# Fitting a minibinder to a DUF306 domain

A tryptophan sits on one strand of this target, with a small alanine just before it and a glutamate two places after. The protein is a DUF306 domain-containing protein from a Poribacteria bacterium, and the binder is a 63-residue miniprotein. Every structure and binding change here is computed from a model, with nothing measured.

Target sequence: MVHGRAIGRRARIALMRIALAAAIAGCAGSSSTEDPSGVLDPGDDPVDIAPQTLEGGAWTLISYVHEGEDDDVPDFMQITARFEADEGQVGVGSLSGSAGCNQYGGPYVAEDGAIAFDHLAWTEMACAPEIMAHEMAFLGVMSSVTRYTTTATRLMLTDDTGEESATFRR

Starting binder: NDYADRFIDLIEDFLERYADYFQEYDEDDGYRYRAYMPNYREFFPGYPSDDGYVYIRVTKPKQ

Folding the sequences together gives this model.
Amino acid sequence: MVHGRAIGRRARIALMRIALAAAIAGCAGSSSTEDPSGVLDPGDDPVDIAPQTLEGGAWTLISYVHEGEDDDVPDFMQITARFEADEGQVGVGSLSGSAGCNQYGGPYVAEDGAIAFDHLAWTEMACAPEIMAHEMAFLGVMSSVTRYTTTATRLMLTDDTGEESATFRR
Amino acid sequence: NDYADRFIDLIEDFLERYADYFQEYDEDDGYRYRAYMPNYREFFPGYPSDDGYVYIRVTKPKQ
């Protein structure tokens, strides 16, 4: 019998490639590519008038609620999320961003206010304890997310009850 | 540019090239991978590695 580990490794690598392909880091290193004004109306993009799309530019986290603690993101940190749809898809693609210290991402599927991240991946480097605490809390929220809402300038991600939440601006 | 500016491309290329050297750890509810990557600073600027290893954690898929 072929060891399931060898087959599992290929299948897991394929699964990891899907997950990691969806975990797009939106910035190179500590590049301060600030949130581009991604809300432009070029004549080519048919989604301009629709409800604000999840995709189309980086979101910057302003606050979150994790385990009953409502925290603002400190000014010296920048935590981001960018959703990039797969070619020819709507609401299916890659999440990527900075979680404060580490880059993170994963695949997403979003439809009608529901969103799922199959899994998330991030590098494991250490920064100052305050940065790590915010990063861990943020990644904890993101791991529980099942719902999203958008306006022209806001994205809110929540779990089923709204007890875990992340609020972004654009 | 090559894959240096995109996290996903870096991770995919990293895993494909070093898959035989990865160690999988199941800490809590996830997997942890590492690989020797002496040029890691081209891909992960600011990553502090004294030994040339890069560590990546992946959550388990939720069902």

The starting binder is the current lead until a mutant does better. All edits are to the binder.

## What do E16D and A19S do?

Predicted binding stays about the same. E16D shortens an acid on the helix and A19S adds a hydroxyl in a loop. The model cannot reliably place either this mutant or the starting binder on the target, so both edits are dropped.

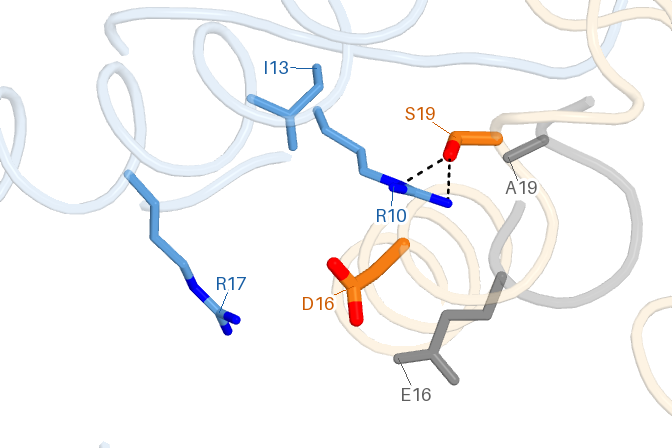
E16D and A19S near target R10, I13 and R17, with old side chains gray, new ones orange and target residues blue. Here and below, any dashes link polar atoms that lie close in one sampled model; some don't hold up in repeat predictions, and the text doesn't count them.

## What about I11E with D20M?

The modelled interface deteriorates. The helix trades a hydrophobic side chain for an acid, and the first strand does the reverse. With the docking still uncertain, contacts cannot explain the loss.

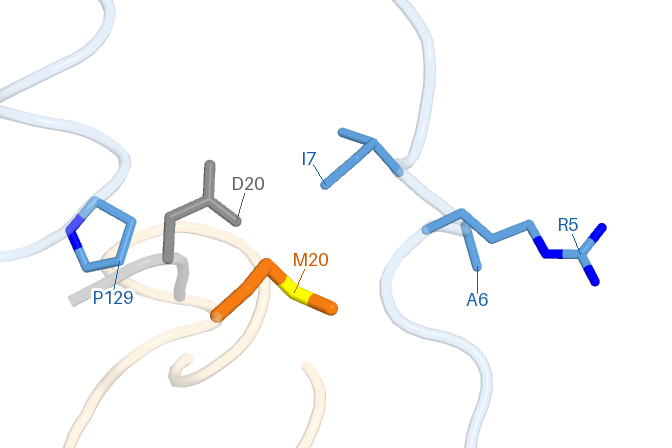
D20M near target R5, A6, I7 and P129, with the old binder overlaid on the new pose.

## How does R57E fare?

This edit is predicted to weaken binding. It reverses a charge on the third strand, but without a dependable binding mode, no particular contact can be blamed.

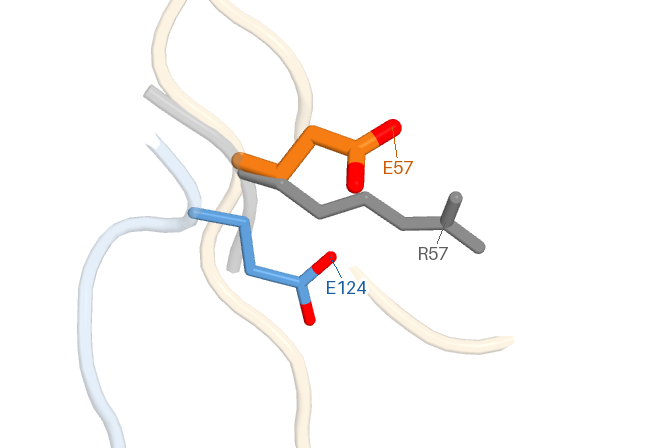
R57E beside target E124, with the old binder overlaid on the new pose.

## Do I8L and K62R make a difference?

Hardly any, in the model. The helix position stays hydrophobic, the tail position stays positive, and the binder's placement remains unresolved. The starting design is still the current lead.

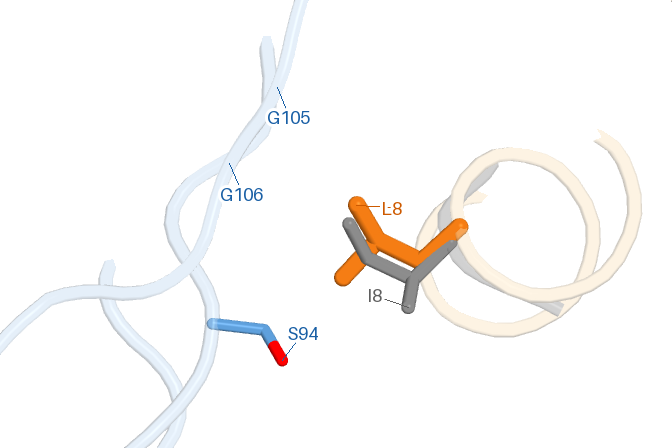
I8L near target S94, G105 and G106, with the old binder overlaid on the new pose.

## What happens with Q23E and P61A?

The modelled interface improves, and the binder now docks convincingly. E23, on the first strand, has no lasting contact with the target, while A61 in the tail grazes target D118 and H119. Neither edit can be credited alone, and both carry forward.

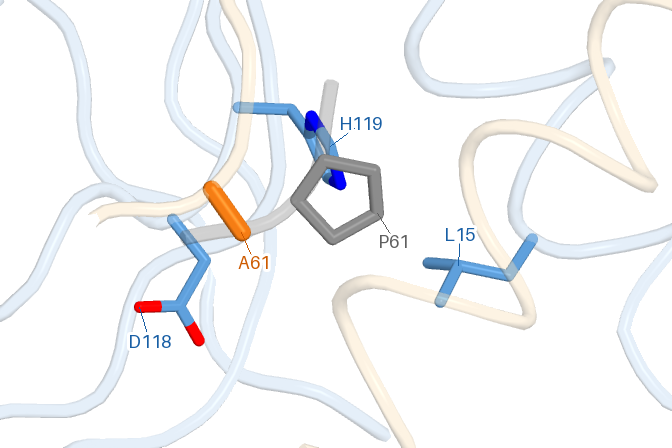
P61A with target L15, D118 and H119.

## What does E24V do?

It is predicted to strengthen binding, and it joins the current lead. The binder shifts, yet neither side chain holds a contact with the target. Valine suits strands, so it may help by supporting the binder's own sheet.

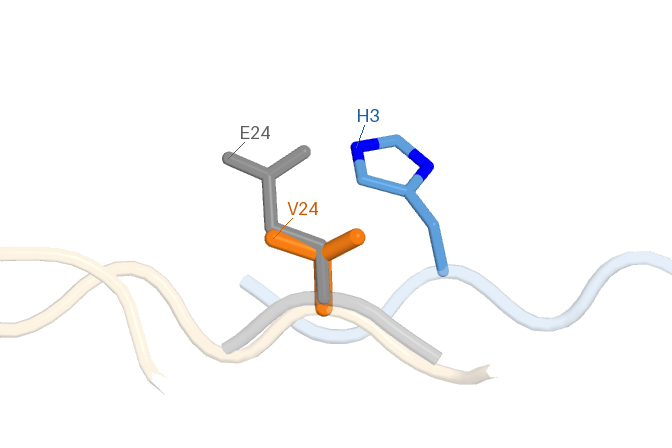
E24V near target H3, with the old binder overlaid on the new pose.

## How do R17K and R57N fare?

The modelled interface deteriorates sharply, and the binder docks differently. Binder R17 lies near the like charge of target R10, whereas K17 has no persistent partner. N57 keeps the backbone hydrogen bond and packing with target W122, but replaces arginine's packing against target E124 with a hydrogen bond. A long, positive side chain may suit that acidic neighbour better, which would also fit R57E, though R17K could share the blame.

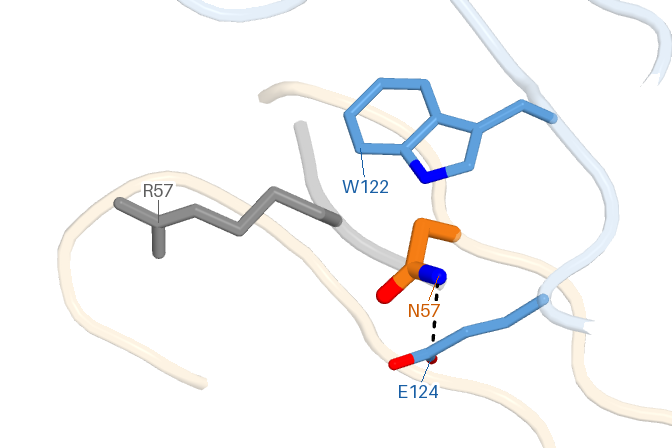
R57N with target W122 and E124.

## What comes of R32K?

Predicted binding weakens. On the second strand, R32 both packs against target E124 and forms a salt bridge with it. Lysine keeps only the salt bridge, and as the binder shifts, its Y47 loses a hydrogen bond to the E124 backbone. Arginine's broad, flat tip seems to supply a fit that charge alone cannot.

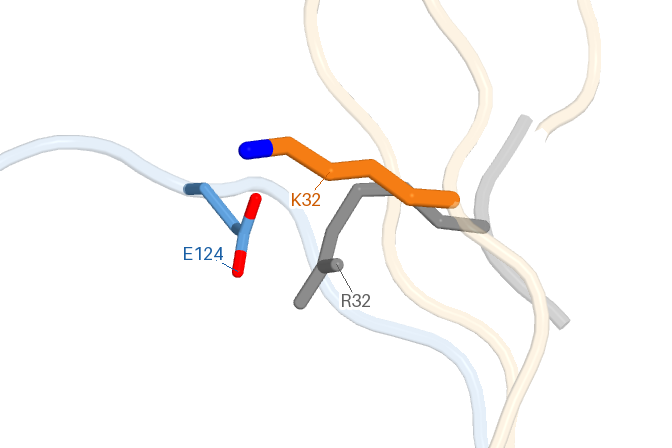
R32K beside target E124.

## What about E16R with F44L?

The modelled interface comes out much the same, and neither edit is kept. Position 16 makes no consistent contact with either charge. In a loop, F44 rests on target A19, L20 and T123, while the smaller leucine reaches only T123. Binder K62 also loses a hydrogen bond to the target V145 backbone, so the contacts leave the even result unexplained.

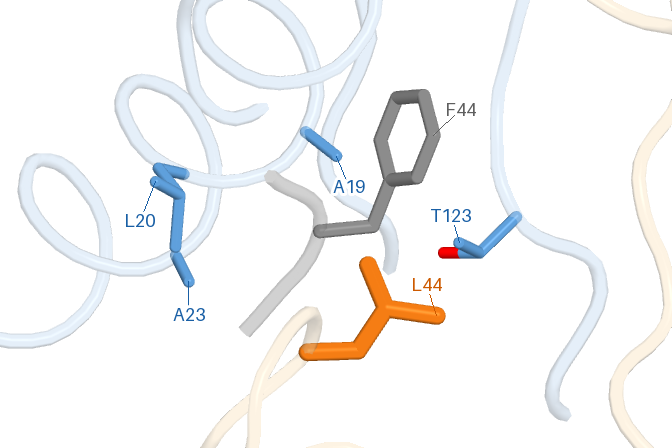
F44L with target A19, L20, A23 and T123.

## What do F22H and P48Q do?

The modelled interface improves greatly, making this mutant the current lead. Position 22, on the first strand, has no regular target partner before or after, and loop position 48 lies against target M125 either way. The binder shifts and loses the hydrogen bond from its K62 to target V145. These contacts do not account for the gain; replacing proline might let the loop settle differently, but the pair cannot be separated.

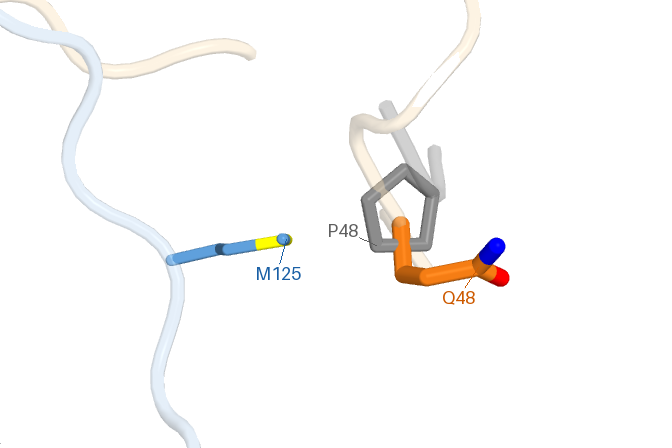
P48Q beside target M125.

## How do F7L and E42I fare?

They are predicted to weaken binding severely, and the model can no longer place the binder reliably. On the helix, F7 lies across target G106, P107, H119 and A121, whereas loop residue E42 only brushes target R17. The lost ring is the likelier cause, since glycine and alanine leave room for a broad side chain, but E42I may contribute.

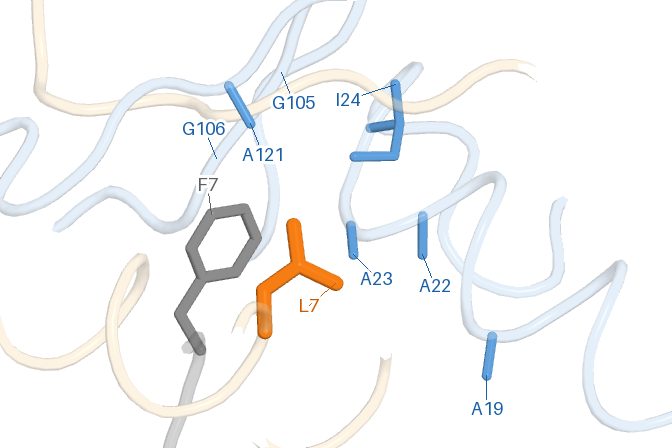
F7L overlaid on the earlier design's pose, near target residues including A19, G105, G106 and A121.

## What does A19S do alone?

Predicted binding is essentially unchanged. Neither alanine nor serine engages the target from this loop, so the hydroxyl seems to have little to offer. Alanine stays.

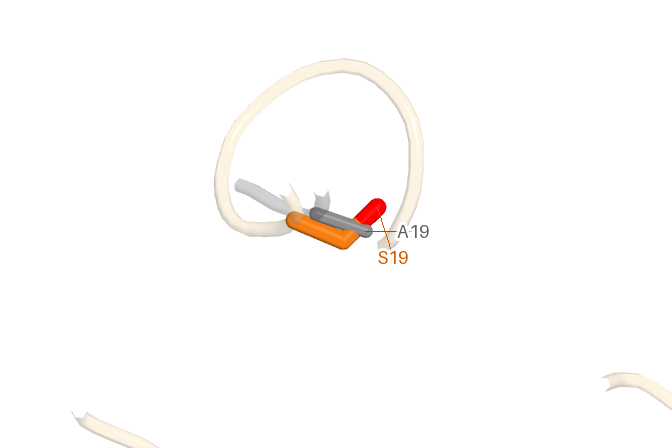
A19S, with no target residue close enough to draw.

## What happens with I11V and A61P?

The modelled interface improves, and both edits enter the current lead. The smaller V11 skims target L15 where isoleucine skimmed target A121. The restored P61 packs against target H119, which alanine only grazed. Binder Y47 loses its hydrogen bond to the target E124 backbone as the binder shifts. Proline's ring may give the tail a snugger seat, though V11 could matter too.

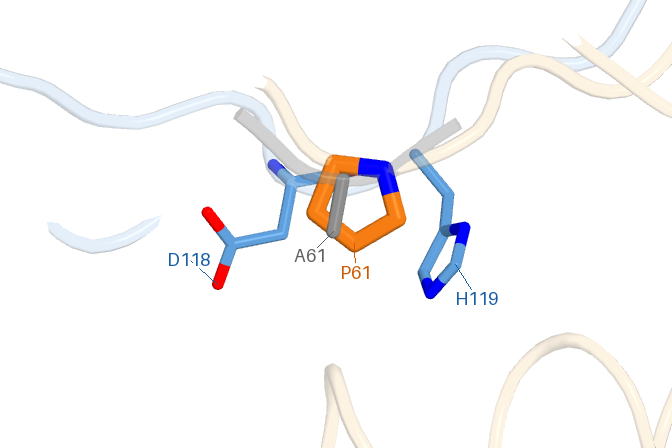
A61P with target D118 and H119.

## What about E12Y with A19S?

There is no clear change in predicted binding, so the current lead stands. Neither Y12 on the helix nor S19 finds a lasting partner. A shift brings binder L10, F44 and V58 against target M16, A25 and H119 respectively, while binder Y55 stops packing on target E124. Extra contacts need not mean a better interface.

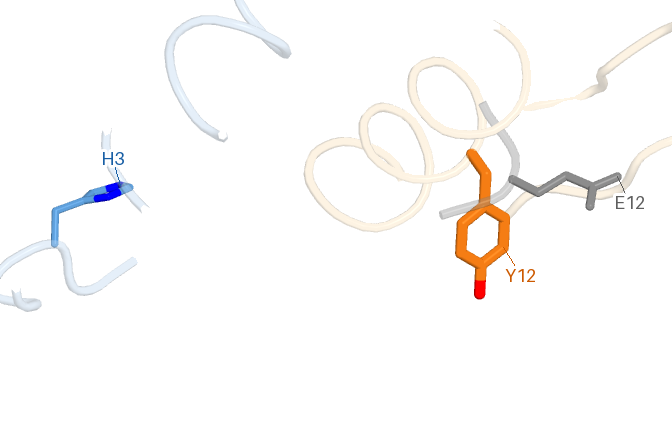
E12Y near target H3.

## How do F7M and H22Y fare?

The modelled interface deteriorates badly. Of phenylalanine's partners, M7 retains only target H119, losing G106, P107 and A121, while position 22 still holds no contact. In the shifted complex, binder Y3 replaces A4 against target D118, Y47 regains its hydrogen bond, and T59 packs on target L120. As with leucine, a hydrophobic chain seems a poor substitute for the ring, although neither swap comes alone.

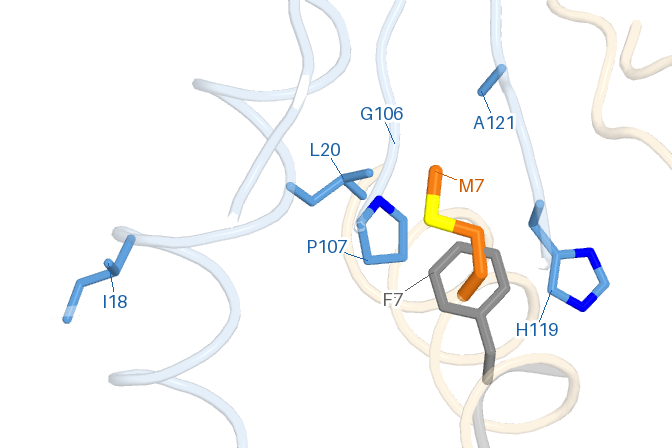
F7M with target I18, L20, G106, P107, H119 and A121.

## What do A19S and H22I do?

Predicted binding holds about level, and the edits are set aside. Both positions remain without stable partners, though a shift brings binder Q48 back against target M125. Histidine therefore seems dispensable at position 22.

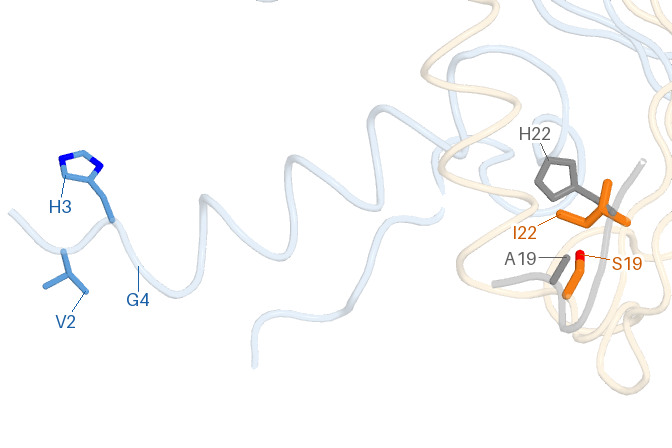
H22I and A19S near target V2, H3 and G4.

## What comes of K60S?

The modelled interface neither clearly gains nor loses. Lysine and serine both just brush target D118 and H119, suggesting that this tail charge matters little. Binder P61 moves from H119 to D118, and Y55 loses its packing on target E124. The edit is not kept.

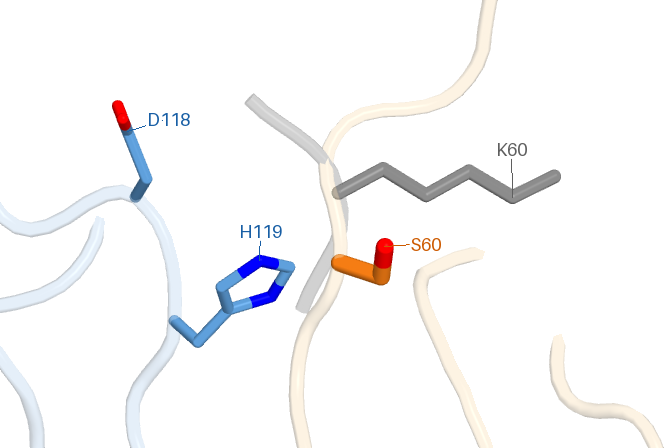
K60S with target D118 and H119.

## What does this target want?

The best design is the mutant that adds I11V and A61P. It differs from the start by I11V, F22H, Q23E, E24V and P48Q, and its modelled interface is far better and confidently placed.

Final binder: NDYADRFIDLVEDFLERYADYHEVYDEDDGYRYRAYMPNYREFFPGYQSDDGYVYIRVTKPKQ

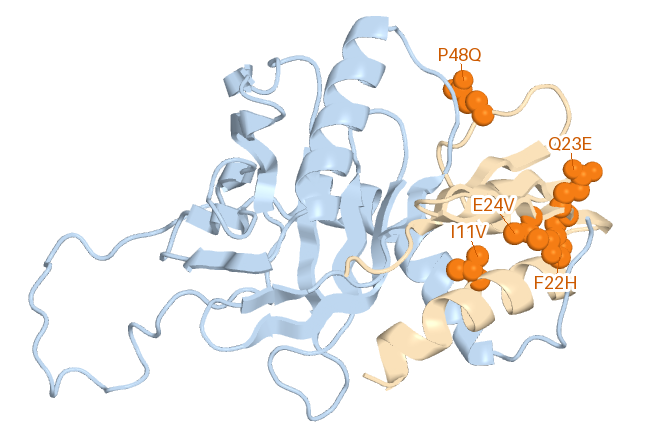
The final complex, with the target pale blue, the binder pale orange and side chains that differ from the start as orange spheres.

The predictions favor a binder that pairs with the target strand around W122. Binder Y55, R57 and T59 make backbone hydrogen bonds with target E124, W122 and L120 respectively. The long R57 side chain suits W122 and E124, and arginine is preferred over lysine at position 32 for the salt bridge to E124.

On the helix, the model favors an aromatic ring at position 7, covering target G106, P107, H119 and A121. Hydrophobic I8, L10 and F14 extend the contact to target H119, A11 and L15. In the loops, binder F44 and Y47 rest on target T123, and P61 on H119. Away from the interface, valine beats glutamate at position 24, while positions 19 and 60 tolerate serine.

The changes to avoid, as far as these predictions go, are lysine at 32, an acid at 57 and, on the less certain evidence of paired edits, a shorter side chain at 57 or loss of the ring at 7.